The target was a PAS domain-containing protein from the Terrabacteria group.

Target sequence: MVSLLAARRVCWQHSMAQLPVELILMRQLASYLATPIFLVGPEGELLFYNEAAEGVLGYRFDEAVELPLAQWIREFPLFNTESGEPLSVDEIPVLRALRERDPVHGSLLYERPSGERVPVLATAIPLVGQGGRVLGAAAIFWPVSGGANA

Starting minibinder sequence: MEEKSLEELKKEMEKYLKIFEEAVKKTPKEPSASSLIKQQLEPAARDLIPLMEVAIEAKNIKLLSLALDFFKEVVKAFINQ

All structures and binding outcomes here were predicted by computation, and none was measured.

The first design made the substitution I37→F in the binder's second helix. The starting binder could not be placed reliably on the target, so I37 had no known partners. The short version for I37→F: likely no change in binding. The variant could not be placed either, and the starting sequence remained the current lead.

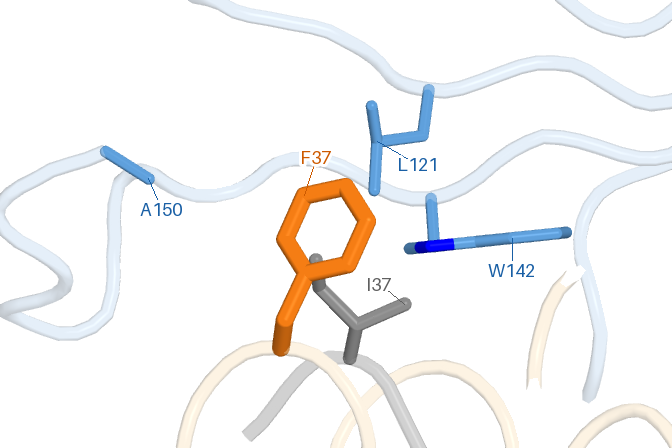
Binder I37→F near target L121, W142 and A150, with the old side chain in gray, the new one in orange and target residues in blue. Dashes in these pictures mark polar contacts in a single prediction; a bond that most other predictions lack is treated as absent in the text.

Next came L66→V in the third helix, where L66 likewise had no assignable contacts. The thing to know about L66→V is that it strengthened the predicted interaction. The binder now settled on the target, with V66 against the target's helical residues E22, L25 and M26. The shorter side chain may have let the helices approach more comfortably. This became the current lead.

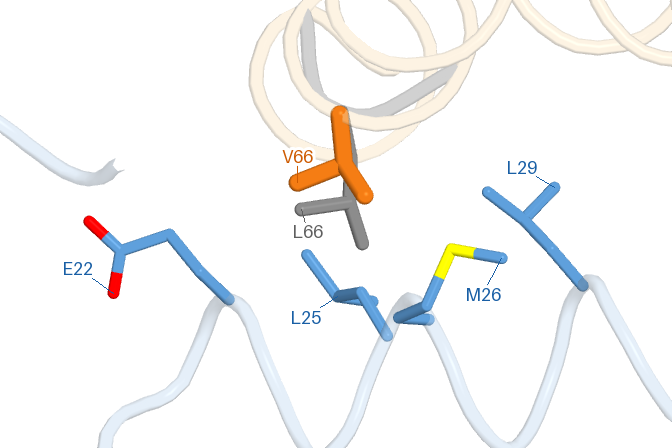
L66→V beside target E22, L25, M26 and L29, with the old binder overlaid on the new pose.

One design combined L41→I, L51→F, D69→I and Q81→H. L41 had touched target T123, L51 had rested on target L29, Y32 and L33, and Q81 had hydrogen-bonded to target H105, while D69 had no regular partner. Predicted binding went down. The binder shifted: I41 met target W142, I69 met target I125, F51 lost target L33, and H81 made no lasting contact. Binder F70 also left target L127. The larger ring at 51 might have forced the shift, but no single cause was isolated, and none of these substitutions was kept.

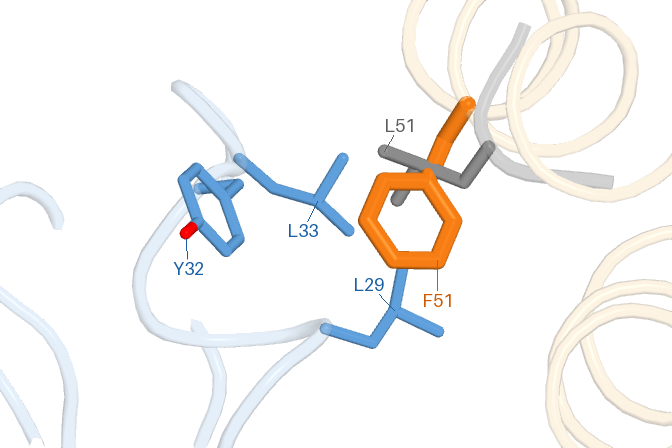
L51→F beside target L29, Y32 and L33.

E3→N altered a residue near the binder's N-terminus that had no consistent target contact. Honestly, this mutant looked like a wash in the predictions. N3 found no partner either, which probably explains the indifference, although binder A77 lost contact with target P103. The current lead stood.

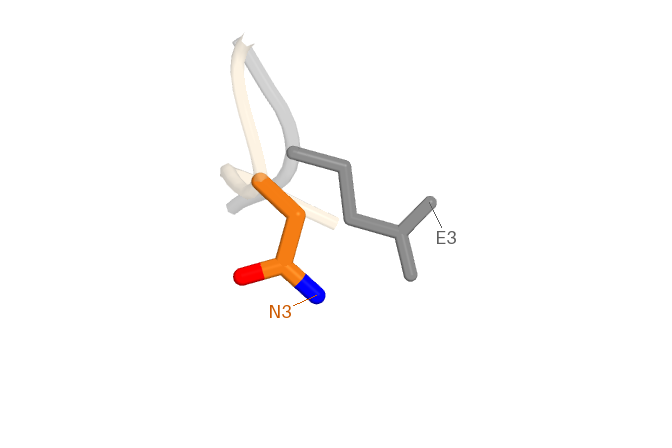
E3→N, with no target residue close enough to show.

M1→S, Q40→A, D47→M and L51→I were tried together. M1 had no regular partner, Q40 lay against target W142, and L51 against target L29, Y32 and L33. D47 touched target L33 and A34 and hydrogen-bonded to the backbone of A34 and T35, as well as to T35's side chain. In short: likely far worse binding. The binder no longer had a dependable placement, and the set was dropped. Methionine cannot reproduce aspartate's hydrogen bonds to that target loop, though the accompanying substitutions could also have been responsible.

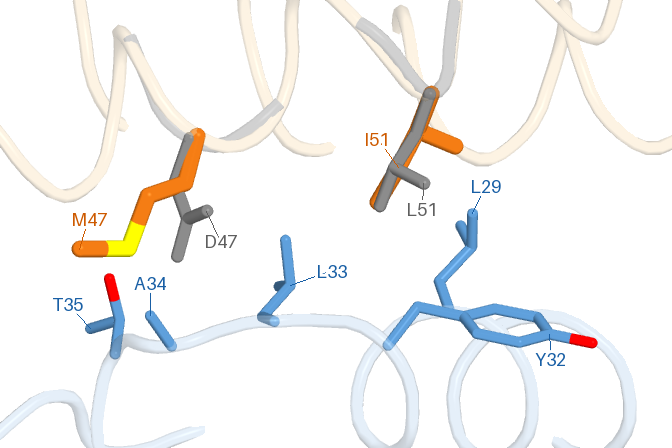
D47→M and L51→I overlaid on the earlier pose, near target L29, Y32, L33, A34 and T35.

Q40→D changed only the glutamine lying against target W142. This greatly weakened the modelled interaction, leaving the binder's position uncertain. Aspartate is shorter and negatively charged, so it probably covered the tryptophan ring poorly and was costly to shield from water. The current lead kept Q40.

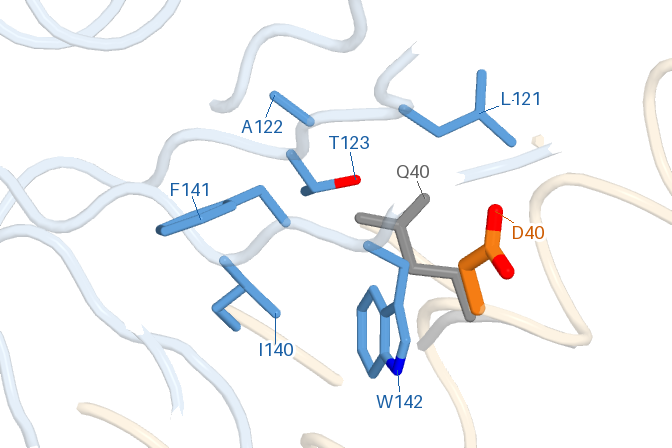
Q40→D overlaid on the earlier pose, near target L121, T123, I140 and W142.

I37→V and L48→F replaced second-helix residues that touched target H105 and L33, respectively. What happened to predicted binding was that it fell. V37 only grazed target L121, while F48 kept target L33 and added I140. The binder moved, separating its A67 from target L29 and its F70 from target L127. The new contacts apparently did not repay the disturbed packing, and neither substitution was retained.

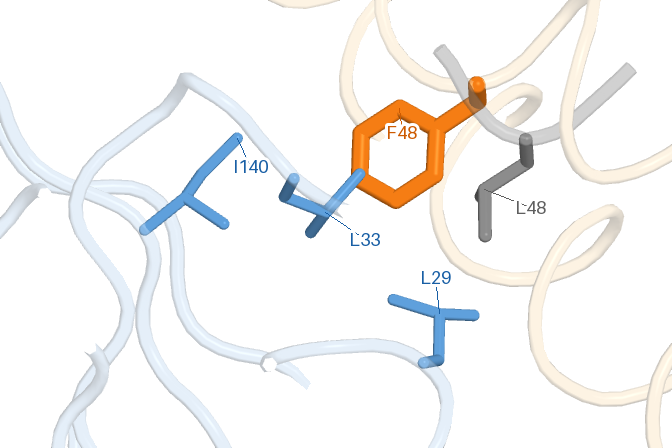
L48→F beside target L29, L33 and I140.

Q81→A shortened the binder's C-terminal residue, which had both touched and hydrogen-bonded to target H105. This mutant looked like an improvement in the predictions and became the current lead. A81 still touched H105, and the backbone of binder A77 now hydrogen-bonded to that histidine. Binder A44 and K62 picked up target T35 and V21, respectively, although binder D47 lost its hydrogen bonds to T35. A small side chain plausibly let the end of the helix sit closer.

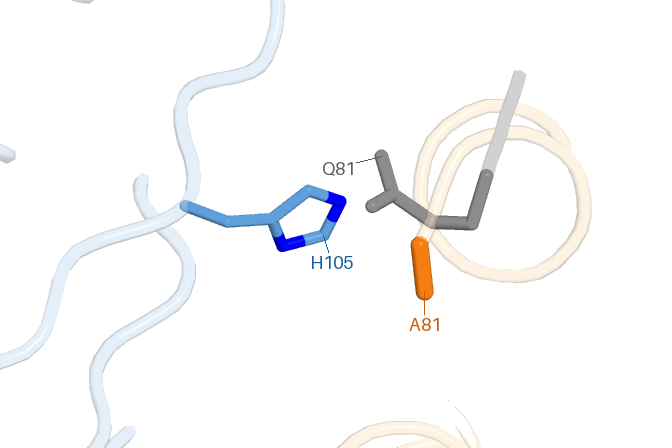
Q81→A beside target H105.

F70→H changed a third-helix residue nestled among target M26, I37, I125, L127 and A138. The short version: likely much worse binding. No reliable complex emerged, and F70 stayed. Histidine is aromatic too, but it is smaller, and its ring nitrogens would probably lack hydrogen-bond partners in this nonpolar pocket.

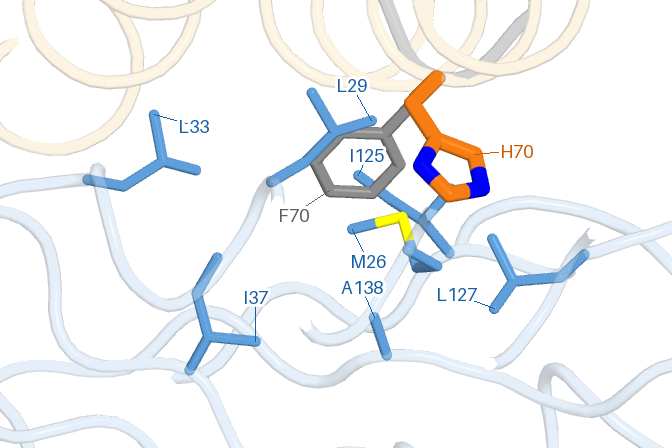
F70→H overlaid on the earlier pose, among target M26, I37, I125, L127 and A138.

Another design carried P31→I, V74→T, A77→Y and A81→S. P31 had no regular partner, V74 touched target I125, A77 touched target P103, and both A77 and A81 engaged target H105. Together the substitutions sharply weakened the predicted interaction. In a shifted complex, T74 met target W142, and Y77 lay against target H105, G106 and L121, hydrogen-bonding to the G106 backbone. Neither I31 nor S81 held a contact, and binder I37, L41 and A44 lost their earlier partners. Tyrosine may have been too large for the space alanine had occupied, though its effect was not isolated. The current lead was unchanged.

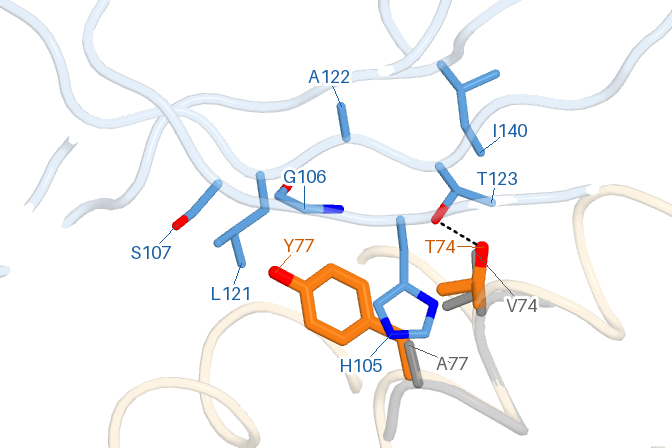
A77→Y and V74→T near target H105, G106, L121 and T123, with the old binder overlaid on the new pose.

A33→Y and N80→S came as a pair. Binder A33 had no consistent contact, and N80 only brushed target H105. Predicted binding went up, and both were carried forward. Y33 reached target L121, while S80 hydrogen-bonded to target H105. Either the added cover over a nonpolar side chain or the new polar contact could have supplied the gain.

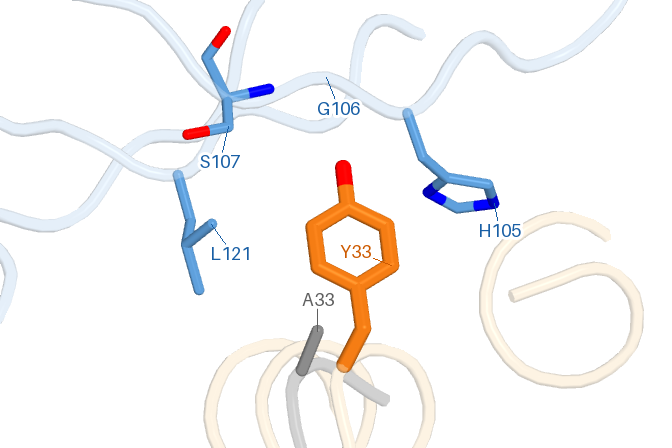
A33→Y near target H105, G106, S107 and L121.

A77→E replaced the alanine that sat against target P103 and I125 and whose backbone hydrogen-bonded to target H105. Honestly, the modelled mutant looked like a large step backward. It could not be placed with confidence, so A77 stayed. Taken with the earlier design containing Y77, this suggested little room here, and burying glutamate's charge would add a further cost.

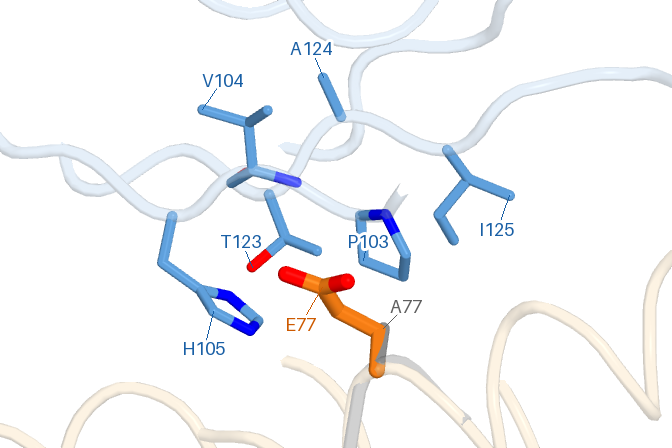
A77→E overlaid on the earlier pose, near target P103, H105, T123 and I125.

Q39→R, Q40→Y, L51→V and E73→S followed. Q39 had no regular partner, Q40 touched target W142, L51 touched target L29 and Y32, and E73 touched target I125. The thing to know about this set is that it strengthened the computed interaction, making it the current lead. Y40 spanned target L121 and W142, and V51 kept leucine's partners, while R39 and S73 only grazed target N149 and I125, respectively. Binder A44 gained target I140 and binder D47 regained its bond to the target's T35 backbone, though the third helix shed some contacts. An aromatic ring plausibly suited the surface around W142 better than glutamine or aspartate, but the credit belongs to the whole set.

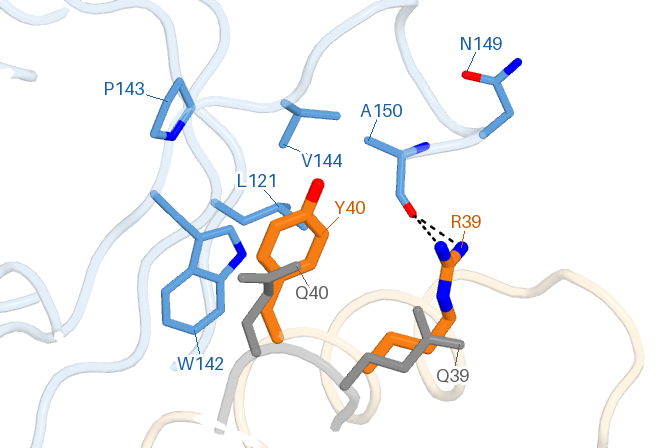
Q40→Y and Q39→R near target L121, W142 and N149.

L36→Y, A67→G, F70→I and V74→L were introduced together. L36 had touched target L121 and A150, A67 target L29, and V74 target I125. F70 had filled the space among target M26, L29, I125, L127, A138 and I140. Expected binding dropped steeply, and the design was set aside. I70 reached only target M26, G67 scarcely met target L29, and Y36 kept only target L121. L74 added target I140, but binder D47 lost its bonds to target T35. An underfilled pocket at 70 was a likely contributor, and glycine may also have destabilized the helix.

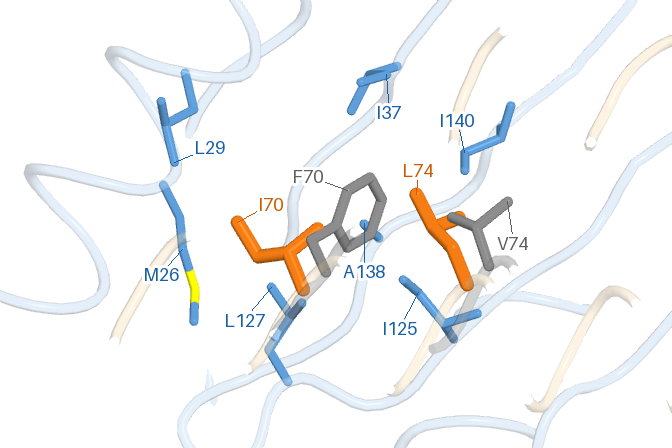
F70→I and V74→L among target M26, L29, I125, L127, A138 and I140.

E2→L and I61→K changed binder residues that lacked any lasting target contact. The short version for this pair: likely no change. Neither replacement engaged the target, consistent with both lying outside the interface, and neither was kept.

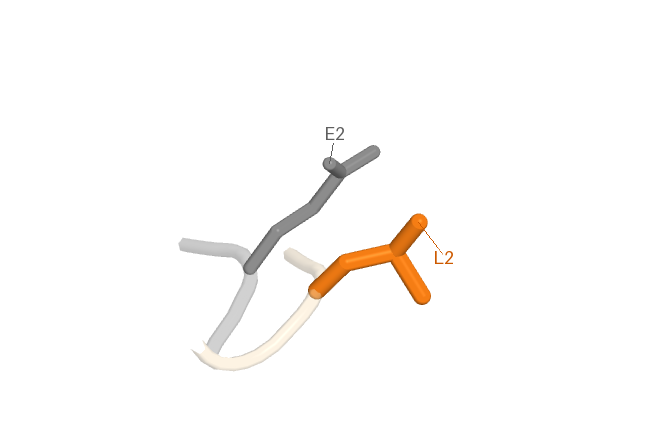
E2→L, with no target residue close enough to show.

A44→L and D47→Q altered the second helix. A44 had touched target T35 and I140, while D47 had rested on target L33 and A34 and hydrogen-bonded to A34 and T35. The pair weakened the predicted interaction and was not retained. L44 added target L33, but Q47 kept only the L33 contact and the bond to the A34 backbone. Binder F70 lost target A138 and I140, and binder A67 lost target L29. Leucine may have propped the surfaces apart, or the longer, neutral glutamine may have fitted the loop less well.

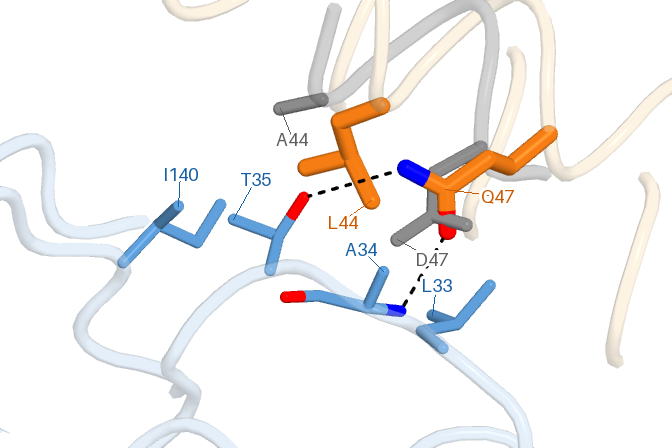
D47→Q and A44→L beside target L33, A34, T35 and I140.

The best design overall carried A33→Y, Q39→R, Q40→Y, L51→V, L66→V, E73→S, N80→S and Q81→A. It had a confidently modelled interface and was predicted to bind far better than the start.

Its sequence: MEEKSLEELKKEMEKYLKIFEEAVKKTPKEPSYSSLIKRYLEPAARDLIPVMEVAIEAKNIKLLSVALDFFKSVVKAFISA

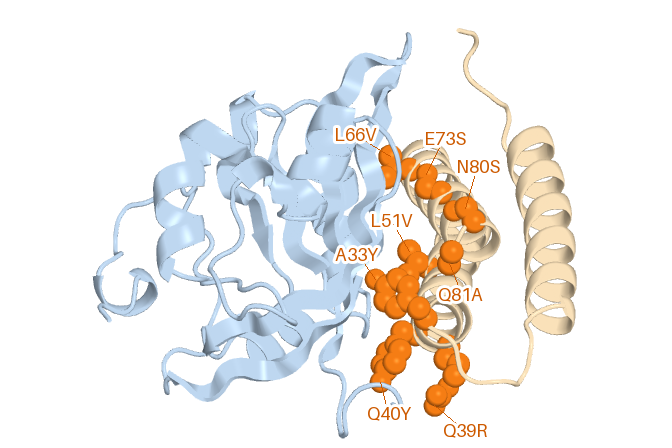
The whole final complex, with the target in pale blue, the binder in pale orange and side chains that differ from the start as orange spheres.

The predictions favored a binder whose second and third helices presented a closely fitted, mostly nonpolar face. Phenylalanine at binder position 70 filled the target pocket around M26, I125, L127 and A138, supported by V74 on target I125. Binder L48, V51, V66 and A67 covered the target's L25 to L33 stretch, with valine preferred to leucine at 66. Alanines at 77 and 81 suited the region around target H105. On the evidence of combined substitutions, the predictions also favored tyrosine at 40 against target L121 and W142, a small residue at 44, and aspartate at 47 to hydrogen-bond with target A34 and T35. The roles of binder Y33 and S80 were less certain, since their contacts did not persist in the final model.

The predictions argued most clearly against a polar ring at 70 and acidic side chains at 40 or 77. More tentatively, they disfavored added bulk at 44, 48, 51 or 77, where larger side chains came with lost packing elsewhere in the interface.